Nanobody mutants against ribosomal protein uL29

A largely helical surface that mixes small and hydrophobic side chains with glutamines and charged groups poses a double problem: a binder must cover the nonpolar patches without stranding the polar groups between them. Here that surface belonged to the large ribosomal subunit protein uL29 from a Chloroflexia bacterium, and the binder was a nanobody. Every structure and outcome was computed, and nothing was measured.

Target sequence: MNATEIRALDDIQLEGQLTALHGEWRDLRFDEAVGKLTTTSRIREIRRSIARIHTIRTERTLDAALQAGEPIRQKRRERSAPSWKGKKR

Starting nanobody, numbered sequentially along the chain: QVQLQESGGGLEQAGDSLRLSCAASGLTSRYYAIGWFRQAPGKEREFVAYILVAVGVTYYTNSVKGRFTISRDNAKNTVYLQMNSLKPEDTAVYYCARSSNLLSFPNEEDYDYWGQGTQVTVSS

In silico complex, binder last:
């Protein structure tokens, strides 16, 4: 999912996505710890997705601060989506 | 192997309601998404609705928001699409699809298993 698609989710939907991602990660780590086979690529995908969601939430916090009347310099609001980018498919 | 089977399609009049079902089998994880897509004659298939099954988070395309409700029955491994206030423009073949990518909802490319489709026809 690209950054534009994540930005279409509201805060409740993002929290639900995080809850599911953390739940799957915990189950996969438990499976690994008890000797069940797990794919490391799936864990990596989950971590990337969590990081991308947190980036979007940080952007929303900064945008809210700007609307509350305290200007934030544009240099500080670098969009991070390209640095996490892959058009993931 | 994951298999999906849609059911519940039919002929309805505008303003009526219809419930579609998507029964899943062969699932190995509770962490997946079910998406509903539809394709009208001569048009590209489009996203309709999405549910993140483990936690019940939903998402709807704007044209169905407020009229359609997606839900789940975990005991039956079945996802439902309740379609209320049907319009002739809802006429399409409806597909359910599964993705193990929990951030997949509008992109068909992220869905790895698809049902055969069920026809919904809405007359004025």
């Amino acid at each position: 999912m690209n950054a534009t698609e994540i930005r279409a989710l509201d805060d409740i939907q993002l929290e639900g996505q995080l809850t599911a991602l953390h739940g799957e990660w915990r189950d996969l780590r438990f499976d690994e710890a008890v000797g069940k086979l797990t794919t490391t690529s799936r864990i990596r995908e989950i971590r990337r997705s969590i990081a991308r969601i947190h980036t979007i939430r940080t952007e929303r916090t900064l945008d809210a601060a700007l609307q509350a009347g305290e200007p934030i310099r544009q240099k500080r609001r670098e969009r991070s989506a390209p640095s996490w980018k892959g058009k993931k498919r | 192997q994951v298999q999906l089977q849609e059911s519940g399609g039919g002929l309805e009049q505008a303003g009526d309601s219809l419930r579609l079902s998507c029964a899943a089998s062969g699932l190995t994880s509770r962490y997946y998404a079910i998406g509903w897509f539809r394709q009208a004659p001569g048009k590209e298939r489009e996203f309709v609705a999405y549910i993140l099954v483990a936690v019940g988070v939903t998402y709807y395309t704007n044209s169905v928001k407020g009229r359609f409700t997606i839900s789940r029955d975990n005991a039956k491994n079945t996802v439902y699409l309740q379609m209320n206030s049907l319009k002739p423009e809802d006429t399409a073949v409806y597909y359910c699809a599964r993705s193990s990518n929990l951030l997949s909802f509008p992109n068909e490319e992220d869905y790895d298993y698809w049902g055969q489709g069920t026809q919904v026809t809405v007359s004025s």

Each mutant was compared with its parent, the best design up to that point.

Mutating tyrosine 59 to tryptophan in CDR2 left predicted binding about the same. The tyrosine had rested against target Ala8 and Leu9. The tryptophan mutant could not be placed with confidence, so its contacts were uncertain, and it was not kept.

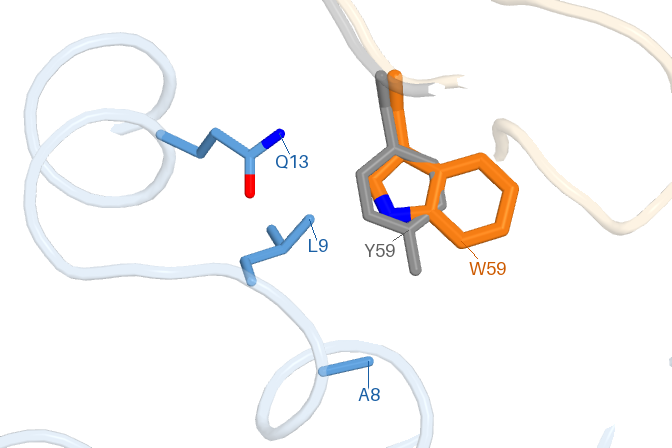
Tyrosine 59 to tryptophan near target Ala8, Leu9 and Gln13, with the old side chain gray, the new one orange and target residues blue. These views use one predicted model apiece and draw its polar contacts as dashes; the discussion ignores those that don't recur across predictions.

Tyrosine 59 to asparagine also performed like the parent in silico. The shorter side chain only grazed target Leu9 and Gln13, while binder Leu103 lost contact with target Ile53, and binder Phe105 its packing against target Glu5. The ring appeared dispensable, although Tyr59 stayed.

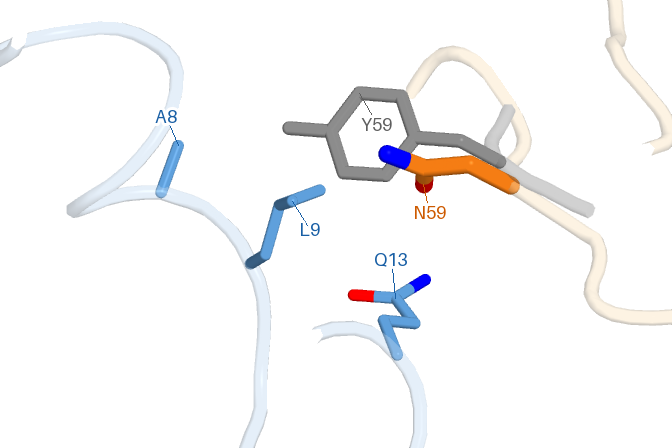
Tyrosine 59 to asparagine near target Ala8, Leu9 and Gln13.

In CDR3, asparagine 101 to threonine made little difference to the predicted stability of the complex. Asparagine had skimmed target Met1 and Arg42, whereas threonine settled against Met1. That added packing brought no clear benefit, and the parent was retained.

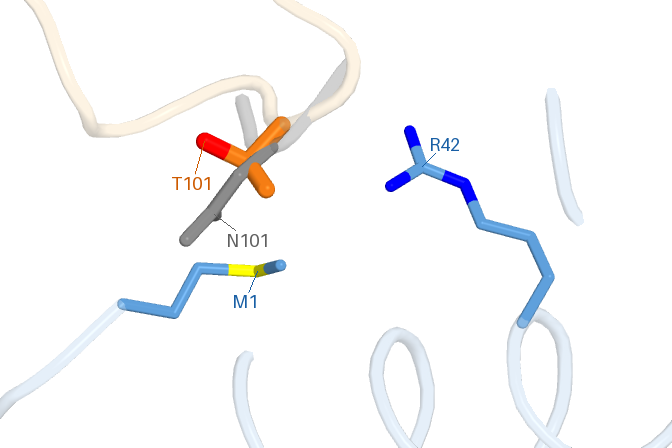
Asparagine 101 to threonine near target Met1 and Arg42.

Proline 106 to arginine, also in CDR3, was predicted to boost binding greatly. Proline had simply leaned on target Glu5. Arginine kept that contact and added a salt bridge and a backbone hydrogen bond to it, and the backbone of binder Phe105 bonded to Glu5 too. Proline lacks an amide hydrogen, so its removal may have mattered apart from the new charge. This mutant became the parent.

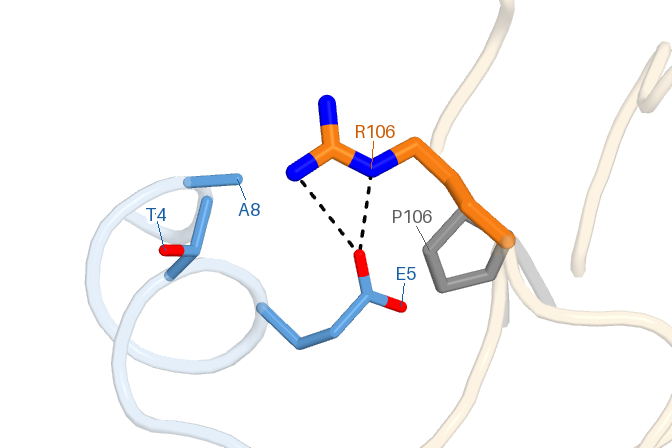
Proline 106 to arginine near target Thr4, Glu5 and Ala8.

The CDR1 mutant tyrosine 31 to arginine badly underperformed in silico. The ring had lain across target Ala20, Gly23 and Glu24, and without it no reliable binding mode emerged. Despite the nearby acids, a flexible cation was probably a poor substitute for a flat ring over the small helix residues.

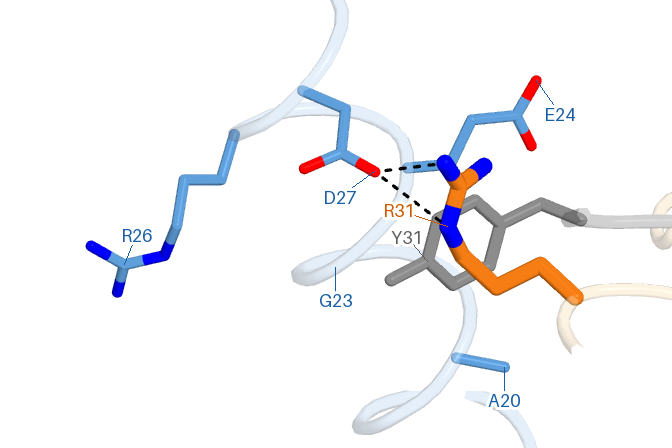
Tyrosine 31 to arginine near target Ala20, Gly23, Glu24 and Asp27.

Changing asparagine 101 to leucine was predicted to destabilize the complex severely. Asparagine had only brushed target Met1, Arg42 and Glu45, and the mutant's placement was uncertain. Those light contacts did not explain the loss, though threonine's acceptance suggested that this spot tolerated small polar residues better than a larger hydrophobic one.

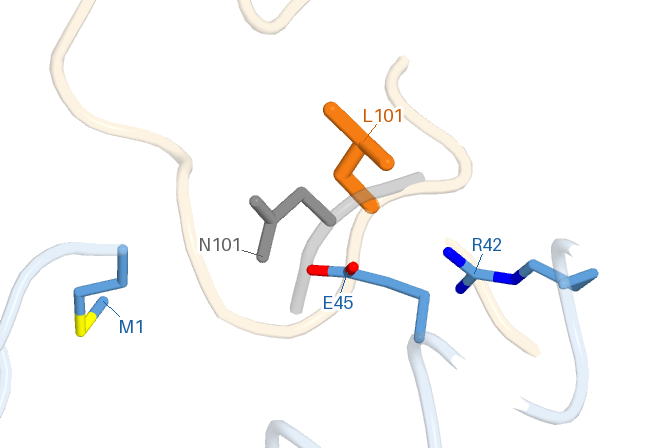
Asparagine 101 to leucine near target Met1, Arg42 and Glu45.

Tyrosine 50 to serine in CDR2 sharply diminished predicted binding. Tyrosine had hydrogen-bonded to target Gln17, and the mutant gave no trustworthy model of the complex. Serine retained a hydroxyl but presumably could not reach as far.

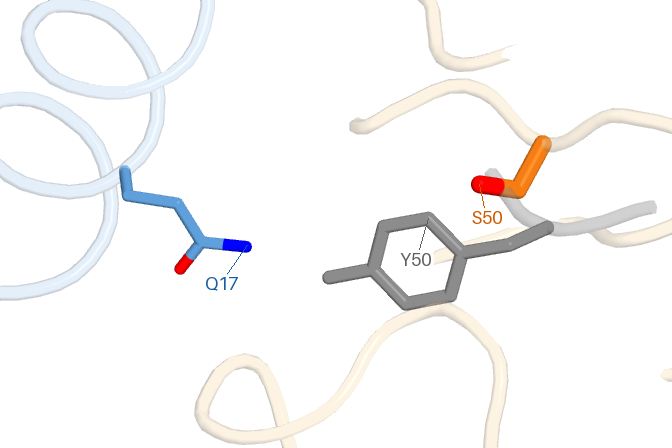
Tyrosine 50 to serine near target Gln17.

With leucine 103 to proline in CDR3, the complex was predicted to be greatly destabilized. Leucine had nestled among target Met1, Ile6, Gln17, Ser49 and Ile53, while the mutant could not be docked convincingly. Proline likely filled this partly hydrophobic pocket poorly and may also have distorted the loop.

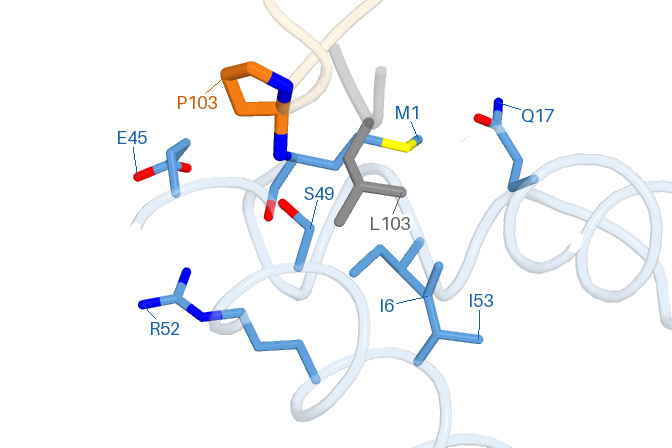
Leucine 103 to proline near target Met1, Ile6, Gln17, Ser49 and Ile53.

The CDR3 mutant serine 100 to arginine outperformed the parent in silico. The backbone hydrogen bond to target Arg42 survived, a salt bridge formed with target Glu24, and binder Tyr31 gained a hydrogen bond to target Asp27. The new positive charge also sat close to Arg42, so the net electrostatic benefit was unclear. Arg100 was carried forward.

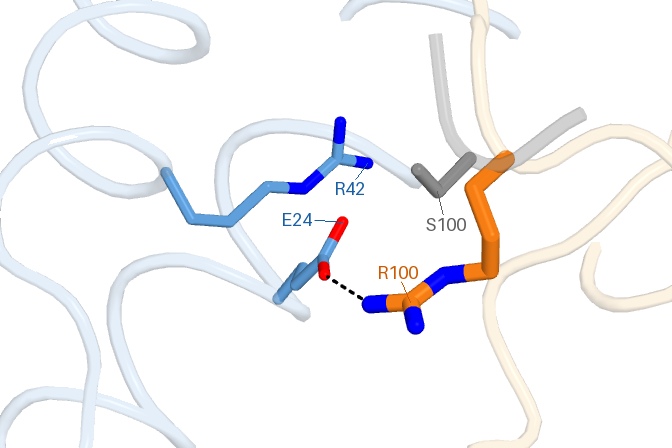
Serine 100 to arginine near target Glu24 and Arg42.

A mutant combining leucine 52 to asparagine in CDR2 with phenylalanine 105 to leucine and arginine 106 to glycine in CDR3 was predicted to boost binding, and became the parent. Asn52 gave up contact with target Ala20 but added a hydrogen bond to target Gln17, which binder Val57 now touched as well. Leu105 lost its backbone bond to target Glu5, yet packed against Ile6 in addition to Glu5 and Leu9. Gly106 kept its own backbone bond to Glu5 without the salt bridge, suggesting that the backbone was the essential part there. This comparison could not divide the credit among the mutations.

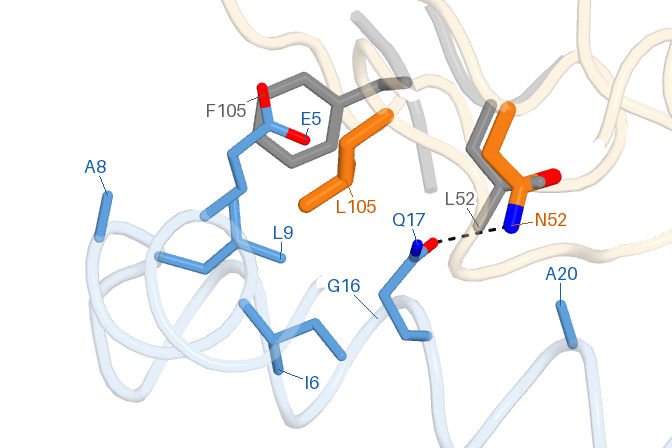
Leucine 52 to asparagine and phenylalanine 105 to leucine near target Glu5, Ile6, Leu9, Gln17 and Ala20.

Reverting asparagine 52 to leucine alone was predicted to diminish binding heavily. Leucine still touched target Gln17 but could not hydrogen-bond to it. Binder Val57 also lost Gln17, Leu105 lost target Ile6, and Gly106 lost its bond to target Glu5. This isolated Asn52 as important in this parent, perhaps because its hydrogen bond helped seat both loops.

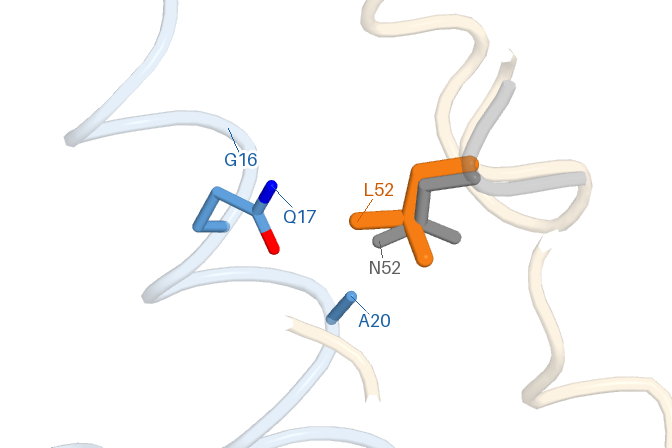
Asparagine 52 to leucine near target Gly16, Gln17 and Ala20.

Tyrosine 50 to asparagine underperformed by a wide margin in silico. The hydrogen bond to target Gln17 vanished, leaving this position without a lasting contact, and binder Leu105 slipped off target Ile6. Binder Arg30 gained a salt bridge to target Asp27 and binder Asn107 a backbone bond to target Glu5, but binder Asp110 came unfavorably near Glu5. As with serine, polarity without tyrosine's reach seemed insufficient.

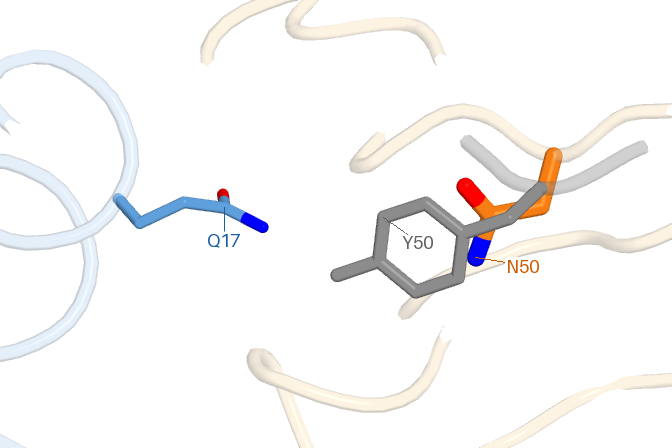
Tyrosine 50 to asparagine near target Gln17.

Together, tyrosine 31 to lysine, valine 57 to threonine and arginine 100 to tyrosine were predicted to destabilize the complex markedly. No dependable pose remained. In the parent, Tyr31 had covered the target helix from Ala20 to Asp27, Val57 had met target Gln13, Gly16 and Gln17, and Arg100 had paired with target Glu24. Losing the ring echoed the arginine result at position 31, but no single mutation could be blamed.

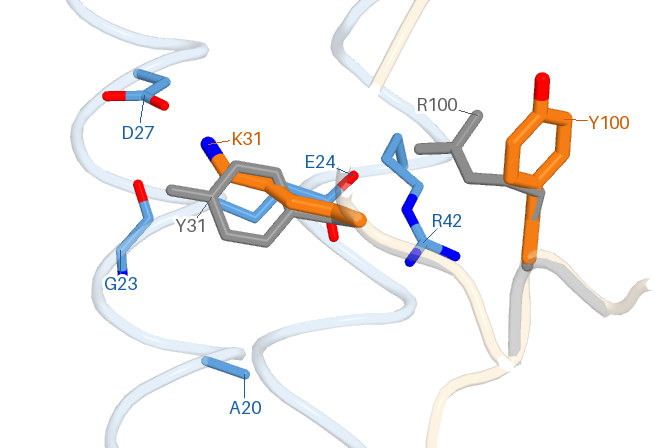
Tyrosine 31 to lysine and arginine 100 to tyrosine, laid onto the parent's pose, near target Ala20, Gly23, Glu24, Asp27 and Arg42.

Tyrosine 31 to tryptophan roughly matched the parent in silico. The indole covered the same target residues, Ala20, Gly23, Glu24 and Asp27, and still hydrogen-bonded to Asp27, although the bond to the Gly23 backbone was gone. An aromatic face with a hydrogen-bond donor apparently sufficed. Tyr31 was retained.

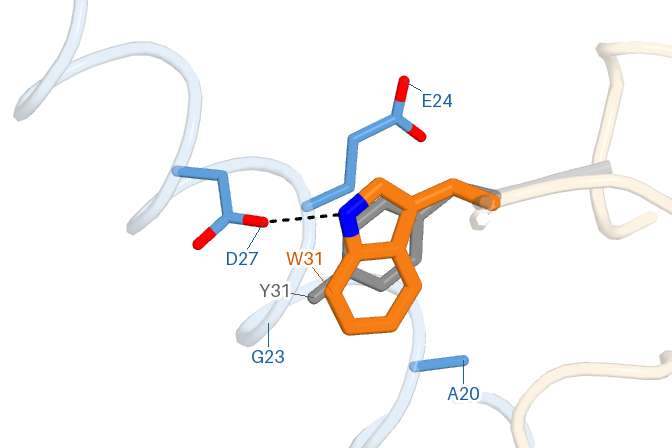
Tyrosine 31 to tryptophan near target Ala20, Gly23, Glu24 and Asp27.

Reversing a charge, arginine 100 to glutamate, left predicted binding essentially unchanged. The salt bridge to target Glu24 and the backbone bond to target Arg42 disappeared, glutamate made only glancing contact with Arg42, and binder Val55 lost target Thr19. The salt bridge was therefore a doubtful explanation for the earlier gain over serine, which the contacts left unresolved. Arg100 stayed.

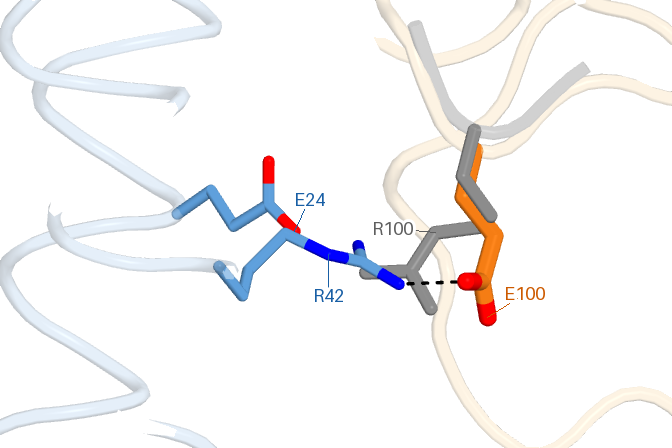
Arginine 100 to glutamate near target Glu24 and Arg42.

Alanine 54 to glutamate in CDR2 was predicted neither to stabilize nor to destabilize the complex appreciably. The longer side chain turned a faint contact with target Ala20 into fuller packing, and binder Arg30 gained a salt bridge to target Asp27. These additions brought no clear advantage, and the mutation was dropped.

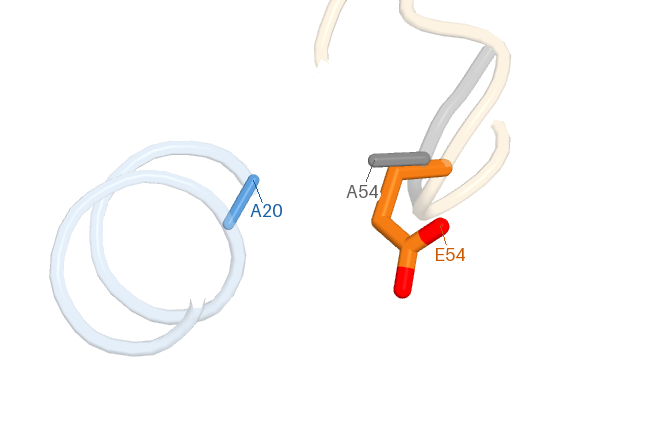
Alanine 54 to glutamate near target Ala20.

The combination of asparagine 52 to phenylalanine, valine 57 to threonine and leucine 105 to asparagine drastically underperformed in silico, and its position on the target was unresolved. It removed the group that hydrogen-bonded from position 52 to target Gln17, and put polar side chains where Val57 had met target Gly16 and Leu105 had met target Ile6 and Leu9. Any of these could have contributed.

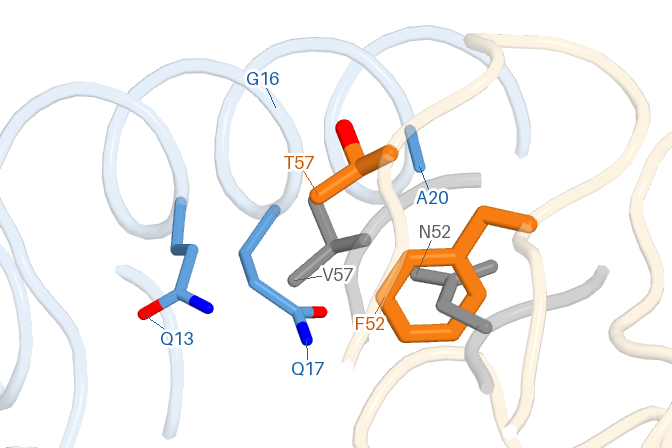
Asparagine 52 to phenylalanine and valine 57 to threonine near target Gln13, Gly16, Gln17 and Ala20.

The best design overall carried leucine 52 to asparagine, serine 100 to arginine, phenylalanine 105 to leucine and proline 106 to glycine. It far outperformed the starting nanobody in silico, and its interface was predicted with confidence.

Final sequence: QVQLQESGGGLEQAGDSLRLSCAASGLTSRYYAIGWFRQAPGKEREFVAYINVAVGVTYYTNSVKGRFTISRDNAKNTVYLQMNSLKPEDTAVYYCARSRNLLSLGNEEDYDYWGQGTQVTVSS

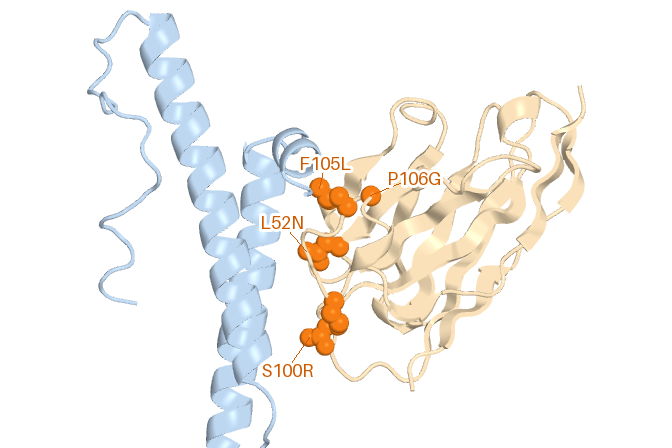
The whole final complex, with the target pale blue, the binder pale orange and side chains that differ from the start as orange spheres.

Overall, the predictions favored a binder that surrounded target Gln17 with hydrogen bonds, from Tyr50, Asn52 and the backbone of Leu102. They favored an aromatic residue at binder position 31 over target Gly23, leucine at 103 in the pocket by target Ile6 and Ile53, and a non-proline residue at 106 whose backbone could bond to target Glu5. Nonpolar side chains at binder positions 57 and 105 fitted the modelled interface, though neither was tested alone. Positions 54 and 59 were tolerant, and 100 accepted either charge. The predictions argued against arginine at 31, short polar residues at 50, leucine at 52 or 101, and proline at 103.